# Sequence changes in an antibody Fv modelled against a bacterial carrier domain

The target was a carrier domain-containing protein from Bacteroidota, possibly only one domain of the full protein. Carrier domains typically hold acyl or peptidyl intermediates on a flexible prosthetic arm while partner enzymes act on them. What is described throughout is modelled: both the structures and the changes in binding were computed, and none was measured.

The target sequence was: MSALANIQGRIREIVIDVLQADGELVELTNETPFFGTEDHPGVIQDSLAILEIASRLAEEFGLMPSDLGEEAFQNLDTLSEQVARKVQENALAVV

The starting antibody Fv, heavy chain then light chain, was: VH: QVQLQQSGGGLVQPGGSMKIFCAASGFLFEDYYLDWVRQSPEKGLEWVAEINSKKYYYETYYAESVKGRFTITRDDSKSRMSLQMNSLRAEDTGIYYCSGEKDDDEYWGQGTTVTVSS VL: DIQLTQTPLSLPVSLGDQASISCRSSQSLLFQDGVTLLHWYLQKPGQSPKLLIYKASNRASGVPDRFSGSGSGTDFTLKISSVEAEDLGVYFCSQNVKSETFGGGTKLEIK

Predicted starting complex, target first:
């Protein structure tokens, strides 16, 4: 299993945990848009949820919350790729 | 004893479809990450697709060369994985291996040949 | 994609010789917690690949002590201290930092 797939699994758990805090079930695929359109609502409709997700990801992966811009939060794939990139950048900087 | 037994394969024309299978014994199948890897003289070993374990919600991943044409699925109650291959091309010809991984253990099937030729 | 380049393509040896196989990555394979995601496989004639070394230097279960892996960053080496007949075949390196890719292989064969 790739390191990217492993990170994506952890991120999925965090996102679902935040979105299901009210006891509602959330269906989340890799491509499910976080933000919606008029015709297709996204799974994240509250900017506080984004801040909480970003805060948990920063703690889990040793990132600054500012490391994840809004463009990372398009879907699970984009978020996972940005997190994985930052994790590898941080590993290389320590060397 | 862990075993991965493959079946299916054979000759198919370009544009055709084929399904290949991988059956497991000797472990709790739902705990494993499962992959298809193919081998050809032209490209060597090439990862094709992956399906995650139950813990990771059975998420699927595909190489760009097969995305949209191939579908990986698993049925943990039957300890079986399959690869549906549509719109086959000559460059899809090769020996297809299934593999399973948990922690640091990794197992491979015996391989099955898929030949895409007129 | 991360490209892996193996050298040599073919390595003729006598039984008992030391053998050394190189793998070079197009980018660093160092990842979280100091883990290096470079692996080695052996494919014996007529068989599927079998994991030999994982995470650069760890022997898989049942792999003899004569096999060792080393290297970091982008440059990696597999060494066989004393080649036995059962070691003949094709050796591949692989990475899984991103989508898995494999080296082109090194054939270990008798002189």
């Amino acid at each position: 299993m790739s390191a990217l797939a492993n990170i994506q699994g952890r991120i999925r758990e965090i996102v679902i945990d935040v979105l299901q805090a009210d006891g509602e079930l959330v269906e989340l695929t890799n491509e499910t848009p976080f933000f919606g359109t008029e015709d297709h609502p996204g799974v994240i409709q509250d900017s506080l949820a984004i801040l909480e997700i970003a805060s948990r990801l920063a703690e889990e992966f040793g990132l600054m919350p500012s490391d994840l811009g809004e463009e990372a939060f398009q879907n699970l794939d984009t978020l996972s790729e940005q997190v994985a990139r930052k994790v590898q950048e941080n590993a290389l900087a320590v060397v | 004893q862990v075993q991965l037994q493959q079946s299916g394969g054979g000759l198919v024309q370009p544009g055709g479809s084929m399904k290949i299978f991988c059956a497991a014994s000797g472990f709790l199948f739902e705990d494993y990450y499962l992959d298809w890897v193919r081998q050809s003289p032209e490209k060597g070993l090439e990862w094709v697709a992956e399906i995650n374990s139950k813990k990771y919600y059975y998420e699927t991943y595909y190489a760009e060369s097969v995305k949209g044409r191939f579908t990986i699925t698993r049925d943990d109650s039957k300890s079986r994985m399959s690869l549906q291959m549509n719109s086959l091309r000559a460059e899809d010809t090769g020996i297809y291996y299934c593999s399973g991984e948990k922690d640091d253990d990794e197992y491979w099937g015996q391989g099955t040949t898929v030949t895409v030729s007129s | 994609d991360i490209q892996l380049t193996q050298t040599p393509l073919s390595l003729p040896v006598s039984l008992g010789d030391q053998a050394s196989i190189s793998c070079r990555s197009s980018q660093s394979l160092l990842f979280q917690d100091g883990v290096t995601l470079l692996h080695w496989y052996l494919q014996k004639p007529g068989q599927s690949p079998k994991l030999l070394i994982y995470k650069a230097s760890n022997r898989a279960s049942g792999v003899p002590d004569r096999f060792s892996g080393s290297g970091s960053g982008t440059d990696f080496t597999l060494k066989i201290s004393s080649v036995e007949a059962e070691d003949l075949g094709v050796y591949f390196c692989s990475q899984n930092v991103k989508s898995e890719t494999f080296g082109g292989g090194t054939k270990l064969e008798i002189k």

Residues are numbered sequentially along each chain, not by an antibody scheme. In the starting model, the binder sat against the target's N-terminal segment and first helix, and against a later helix containing V87, Q88 and A91. The heavy chain covered one side. Y33 in CDR-H1 and E50 in CDR-H2 lay against target M1, while Y56, Y57 and E59 in CDR-H2 met target G9 and R12. Framework residue Y61 reached A5 and Q8, and the side chain of E101 in CDR-H3 hydrogen-bonded to the backbone of M1. The light chain covered the other side. F31 in CDR-L1 was buried among target A3, I7, V87 and Q88, with S28, L30 and Q32 close by, and N96 in CDR-L3 met the first residues of the target chain.

## 1. Heavy-chain E59G

The first variant replaced heavy-chain E59, in CDR-H2, with glycine. The glutamate had formed a salt bridge with target R12, lain against the same residue, and hydrogen-bonded to target N30. Glycine has no side chain with which to do any of this.

The predicted effect was positive, and G59 was carried into the parent sequence. The new residue made only marginal contact with R12, while neighbouring heavy-chain Y56 gained contact with target R10. The contacts do not explain the gain, since a charge pair was lost and little replaced it. The model may have counted the salt bridge as worth less than it appears.

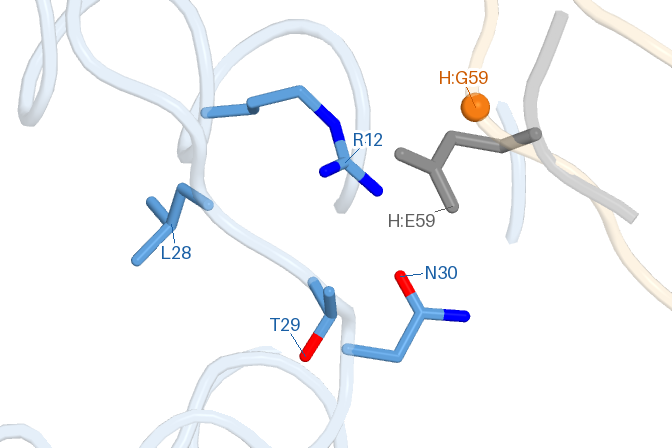
Heavy-chain E59G, with the old side chain in gray, the new residue in orange and target residues R12, L28, T29 and N30 in blue. Dashes in these pictures mark polar contacts in a single prediction; the description keeps to bonds found in a majority of the models.

## 2. Heavy-chain K55L

Heavy-chain K55, also in CDR-H2, lay against target E13, a pairing of opposite charges. The replacement was leucine, similar in bulk but uncharged and hydrophobic.

The variant was far inferior to the parent sequence by the score, and K55 was kept. The model did not settle on a trustworthy placement for the altered binder, so no new contacts can be read from it. A likely reason is that leucine offered nothing to the acidic E13 in place of lysine's positive charge.

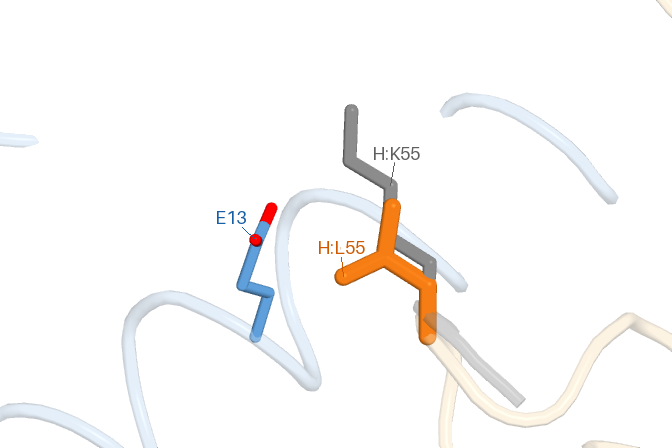
Heavy-chain K55L, with the variant laid onto the earlier design's pose beside target E13.

## 3. Heavy-chain Y56K

Heavy-chain Y56 sat in CDR-H2 against target G9 and R10. This variant replaced the aromatic ring with lysine's long, positively charged chain.

The modelled interface was essentially unchanged in quality, and the parent sequence stood. K56 kept the contact with G9, gave up R10 and formed a salt bridge with target E13; the backbone of heavy-chain Y57 also gained a hydrogen bond to R12. The new attraction to E13 probably offset the loss of the tyrosine's contact with R10.

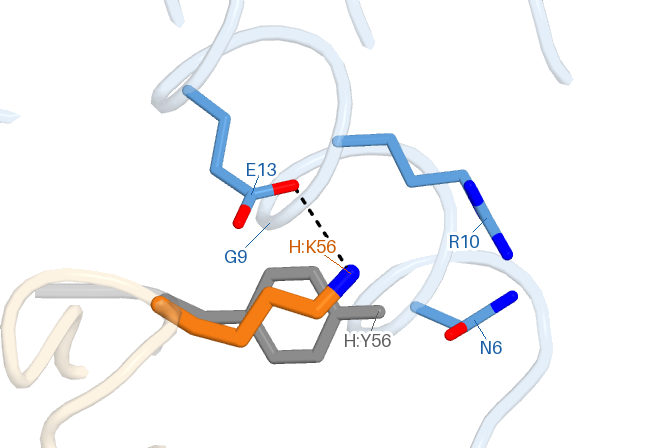
Heavy-chain Y56K, shown with target residues N6, G9, R10 and E13.

## 4. Heavy-chain D35W

Heavy-chain D35, in CDR-H1, made only slight contact with target M1. Its replacement, tryptophan, is far larger, aromatic and uncharged.

By the score, the variant was on a par with the parent sequence, which was retained. W35 found no lasting contact with the target. Elsewhere, heavy-chain N52 gained a hydrogen bond to the backbone of A5, while E50 lost its contact with M1 and Y61 its contact with A5. The flat result fits a position that had contributed little directly.

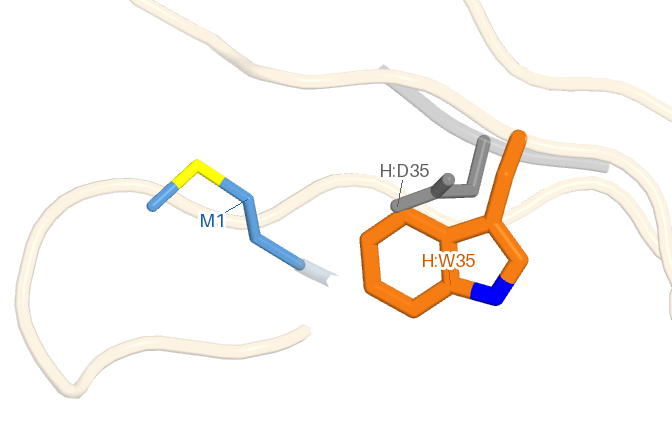
Heavy-chain D35W, shown with target residue M1.

## 5. Heavy-chain Y57S

Heavy-chain Y57, in CDR-H2, rested against target R12, E13 and I16. Serine kept a hydroxyl group but removed the aromatic ring.

This variant was predicted to bind more weakly than the parent sequence, and Y57 was kept. No dependable pose emerged for it. Serine is probably too small to cover the surface that the tyrosine ring had covered.

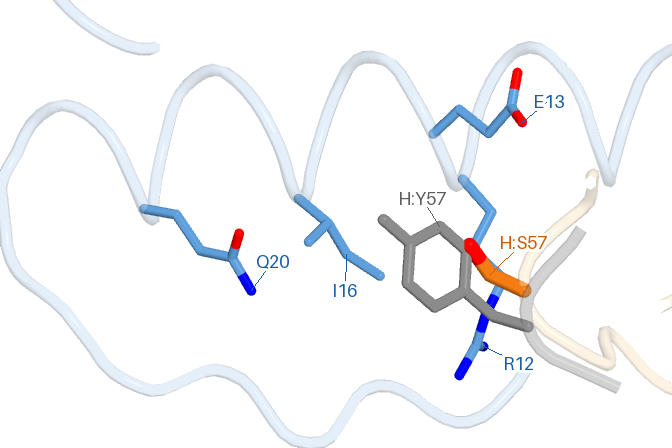
Heavy-chain Y57S, shown with target residues R12, E13, I16 and Q20.

## 6. Heavy-chain K55Y

Position 55 of the heavy chain was changed again, this time from lysine to tyrosine. As before, the parent K55 lay against target E13. Tyrosine brought an aromatic ring and a polar hydroxyl, but no positive charge.

The predicted effect was negative, and the lysine remained. The model again gave no reliable placement. With both leucine and tyrosine scoring below lysine, the simplest inference is that a positive charge suits the neighbourhood of E13.

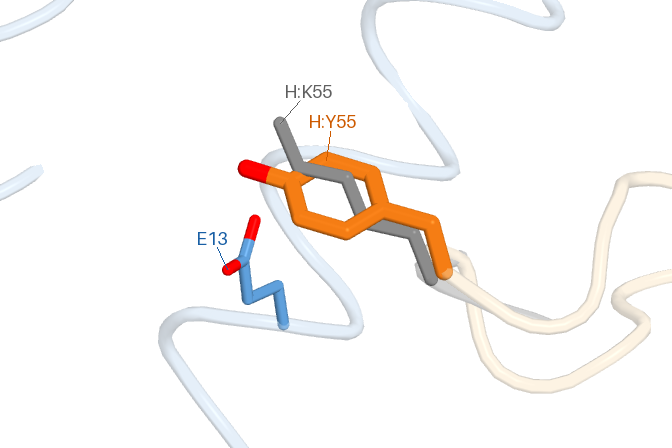
Heavy-chain K55Y, shown with target residue E13.

## 7. Heavy-chain Y56N

Here heavy-chain Y56, in contact with target G9 and R10, was replaced by asparagine, which is smaller, polar and uncharged.

The score hardly moved, and the parent sequence was unchanged. N56 still touched G9 and hydrogen-bonded to target E13. Nearby, heavy-chain K55 formed a salt bridge with E13 but also came close to the like charge of R10, and N52 hydrogen-bonded to the backbone of A5. The polar contact with E13 may have made up for the lost ring.

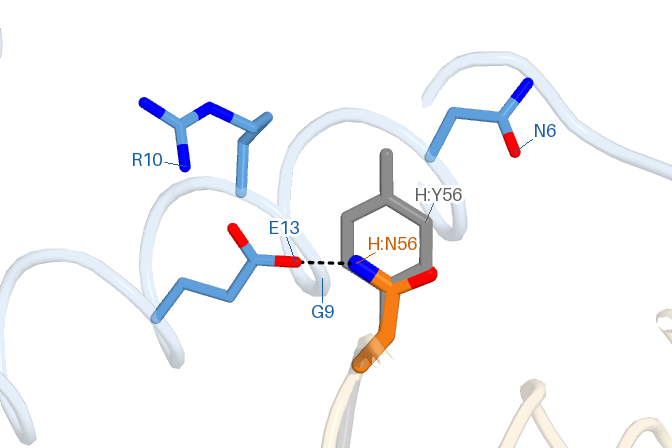
Heavy-chain Y56N, shown with target residues N6, G9, R10 and E13.

## 8. Heavy-chain Y56I

The same tyrosine, with the same contacts to target G9 and R10, was next replaced by isoleucine, whose side chain is purely hydrophobic.

The modelled interface deteriorated, and Y56 was retained. No convincing pose was obtained. Lysine and asparagine, both able to engage E13 through polar groups, had held level here; isoleucine cannot do so, which probably counted against it beside charged R10 and E13.

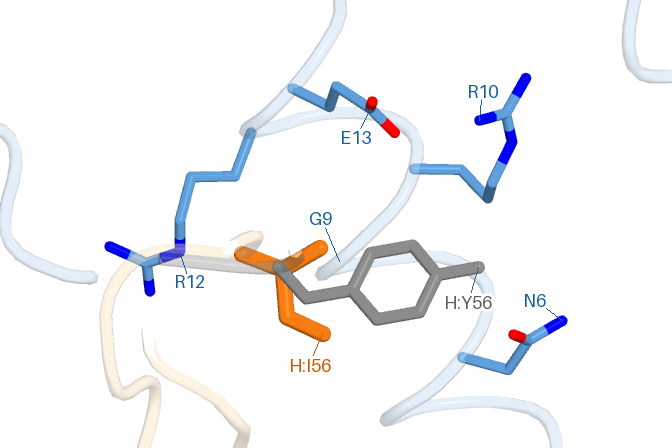
Heavy-chain Y56I, shown with target residues N6, G9, R10, R12 and E13.

## 9. Light-chain F31I

Light-chain F31, in CDR-L1, was buried against target A3, I7, V87 and Q88, bridging the two helices. Isoleucine preserved the hydrophobic character but not the aromatic ring.

The variant was predicted to bind much more weakly, so F31 stayed. The binder's placement could not be modelled with confidence. Since both residues are hydrophobic, the likely deficit was one of size and shape: isoleucine is smaller and lacks the broad, flat face of phenylalanine.

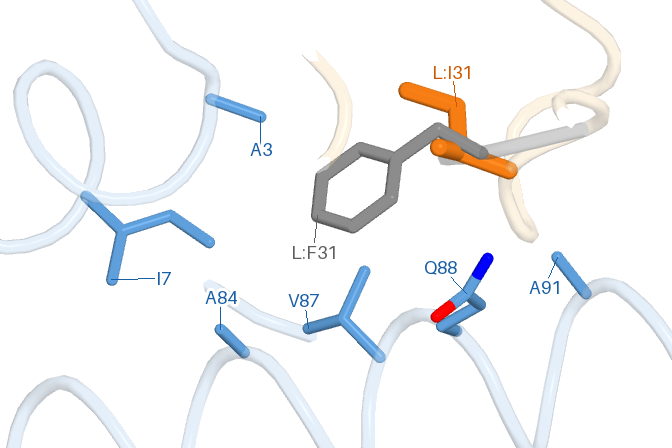
Light-chain F31I, with the variant laid onto the earlier design's pose beside target residues A3, I7, A84, V87, Q88 and A91.

## 10. Light-chain N96L

Light-chain N96, in CDR-L3, lay against target M1 and S2. Its side chain hydrogen-bonded to the backbone of M1, and its backbone paired with that of A3. Leucine could keep the backbone pairing but not the side-chain hydrogen bond.

The variant was superior to the parent sequence by a large margin, and L96 joined G59 in the parent sequence. L96 kept its contact with S2 and the backbone pairing with A3. Heavy-chain K67 gained a salt bridge with target E31, and the backbone of Y57 a hydrogen bond to R12, while E50 lost M1 and Y61 lost A5. A hydrophobic side chain may suit this spot better than a polar one, though the listed contacts do not account for so large a gain.

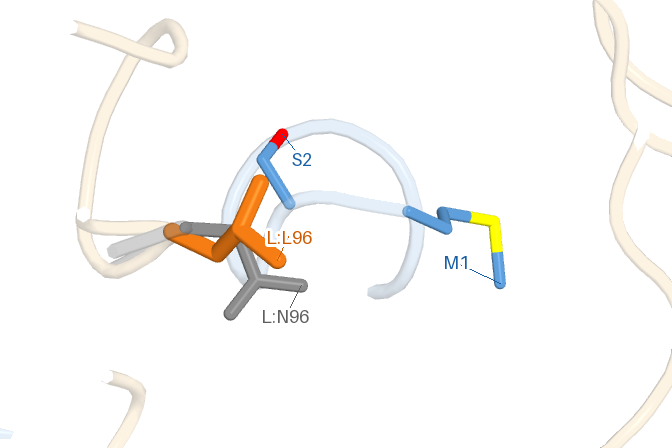
Light-chain N96L, shown with target residues M1 and S2.

## 11. Light-chain S28T

Light-chain S28, in CDR-L1, contributed a backbone hydrogen bond to target Q88. Threonine adds one methyl group to the side chain.

The predicted effect was neutral, and the serine was kept. T28 no longer made the bond to Q88 but lay against target L92, and the salt bridge between heavy-chain K67 and target E31 disappeared. The added hydrophobic contact perhaps balanced these losses.

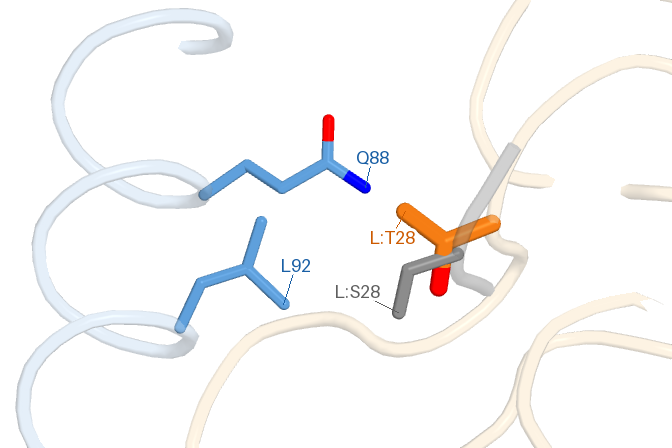
Light-chain S28T, shown with target residues Q88 and L92.

## 12. Light-chain L30F

Light-chain L30, in CDR-L1, touched target L92 and made a backbone hydrogen bond to Q88. The replacement, phenylalanine, is larger but equally hydrophobic.

The two sequences were indistinguishable by the score, and L30 was retained. F30 kept the backbone bond and spread its contact over target A91, L92 and V95. The wider contact brought no predicted benefit, which suggests that leucine already served this hydrophobic patch adequately.

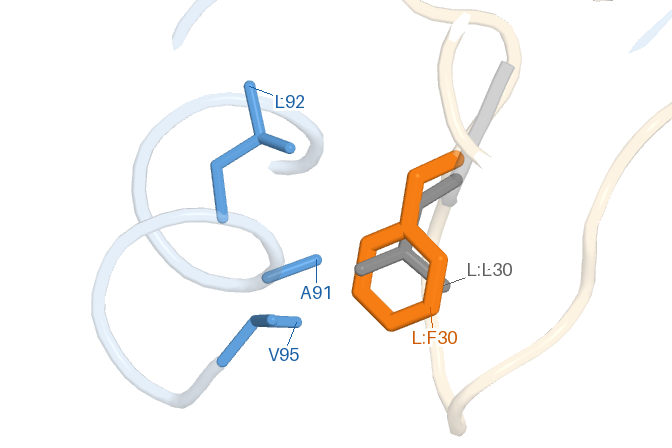
Light-chain L30F, shown with target residues A91, L92 and V95.

## 13. Heavy-chain Y57W

Heavy-chain Y57 now lay against target R12, E13 and I16, hydrogen-bonded to D17, and made a backbone hydrogen bond to R12. Tryptophan kept an aromatic side chain but enlarged it and removed the hydroxyl.

The modelled interface deteriorated severely, and the tyrosine stayed. The model offered no pose worth interpreting. Because serine had also scored poorly here, neither a hydroxyl nor an aromatic ring alone appeared sufficient; tryptophan's extra bulk may also have been hard to accommodate.

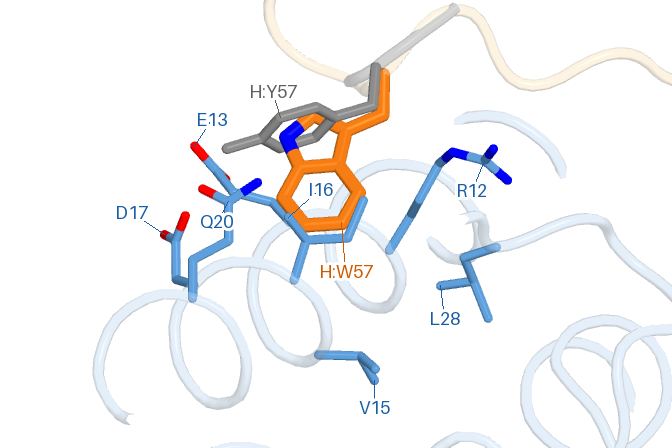
Heavy-chain Y57W, with the variant laid onto the earlier design's pose beside target residues R12, E13, V15, I16, D17, Q20 and L28.

## 14. Light-chain L96E

Light-chain L96, which touched target S2 and paired through its backbone with A3, was replaced by glutamate, exchanging a hydrophobic side chain for a negatively charged one.

This variant was inferior to the parent sequence by the score, and L96 was kept. Yet E96 made more contacts: its side chain hydrogen-bonded to the backbone of M1, and it touched M1 and S2 while keeping the pairing with A3. Heavy-chain E50 and Y61 also regained contacts with M1 and with A5 and Q8, though the backbone bond from Y57 to R12 was lost. The likeliest reading is that the hydrogen bond did not repay the cost of placing a charge where leucine had been favored.

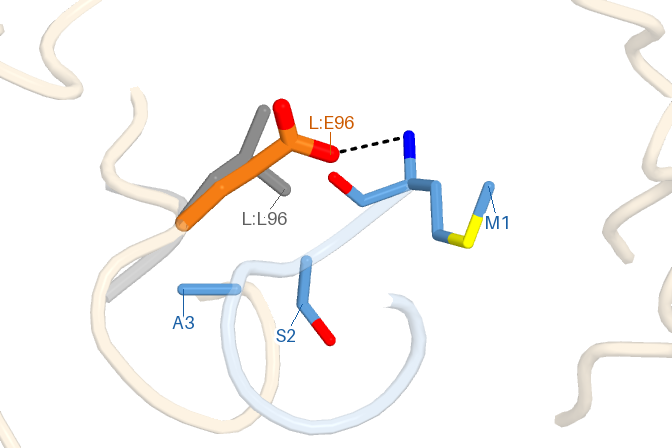
Light-chain L96E, shown with target residues M1, S2 and A3.

## 15. Light-chain Q32S

Light-chain Q32, in CDR-L1, lay against target V87. Serine is also polar but considerably shorter.

The variant was predicted to bind more weakly, and Q32 was retained. S32 only grazed V87 and A91. Light-chain L96 gained contact with M1, but heavy-chain K67 lost its salt bridge with E31. The shorter side chain probably could not maintain the contact with V87.

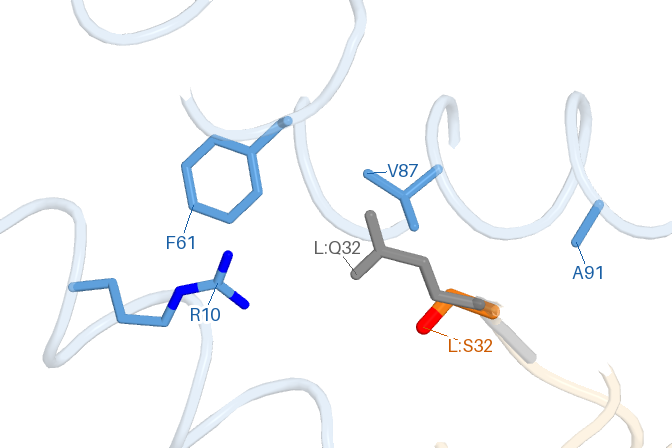
Light-chain Q32S, shown with target residues R10, F61, V87 and A91.

## 16. Light-chain Q32E

The same glutamine, in contact with target V87, was replaced by glutamate, which is nearly identical in size but negatively charged.

The predicted effect was positive, and E32 entered the parent sequence. E32 kept its contact with V87 and formed a salt bridge with target R10, although the backbone bond from heavy-chain Y57 to R12 was lost. The attraction between opposite charges is the probable source of the gain.

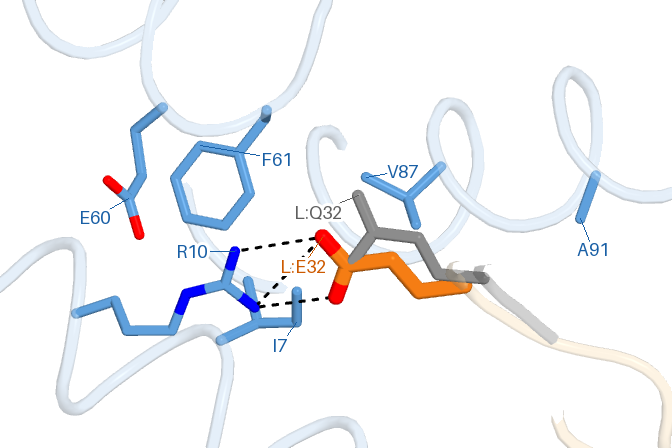
Light-chain Q32E, shown with target residues I7, R10, E60, F61, V87 and A91.

## The resulting design

The overall best design carried heavy-chain E59G with light-chain N96L and Q32E. It was predicted to bind far more tightly than the starting design, with moderate confidence in the modelled interface.

The final sequence was: VH: QVQLQQSGGGLVQPGGSMKIFCAASGFLFEDYYLDWVRQSPEKGLEWVAEINSKKYYYGTYYAESVKGRFTITRDDSKSRMSLQMNSLRAEDTGIYYCSGEKDDDEYWGQGTTVTVSS VL: DIQLTQTPLSLPVSLGDQASISCRSSQSLLFEDGVTLLHWYLQKPGQSPKLLIYKASNRASGVPDRFSGSGSGTDFTLKISSVEAEDLGVYFCSQLVKSETFGGGTKLEIK

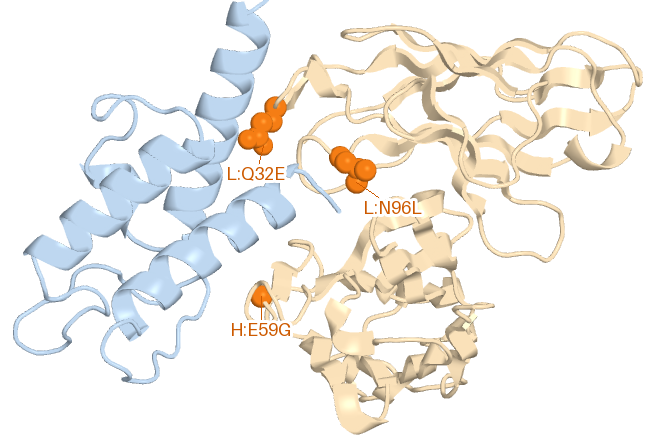
The whole final complex, with the target in pale blue, the binder in pale orange and the side chains that differ from the start as orange spheres.

## What this target wants from a binder

The predictions favor a light chain that places a large aromatic residue in the hydrophobic cleft formed by target A3, I7, A84 and V87. Phenylalanine at light-chain 31 filled this role, and isoleucine did not replace it. Beside it, position 32 favored a side chain long enough to reach V87 and negatively charged to meet R10. Position 96, near S2, favored hydrophobic leucine over asparagine or glutamate, even though both polar residues could hydrogen-bond to the backbone of M1. Positions 28 and 30 tolerated the modest changes tried.

On the heavy chain, tyrosine at 57 was favored against R12, E13, I16 and D17, and both a smaller and a larger residue scored worse. Lysine at 55 suited acidic E13, where uncharged replacements are best avoided. Position 56 accepted tyrosine, lysine or asparagine, but not purely hydrophobic isoleucine. At 59, glycine was preferred to glutamate despite the lost salt bridge with R12; the reason remains unclear, and no other residue was tried there. Position 35 offered little either way. More broadly, an added contact did not guarantee a better prediction: charge helped beside R10 and E13, but not next to S2.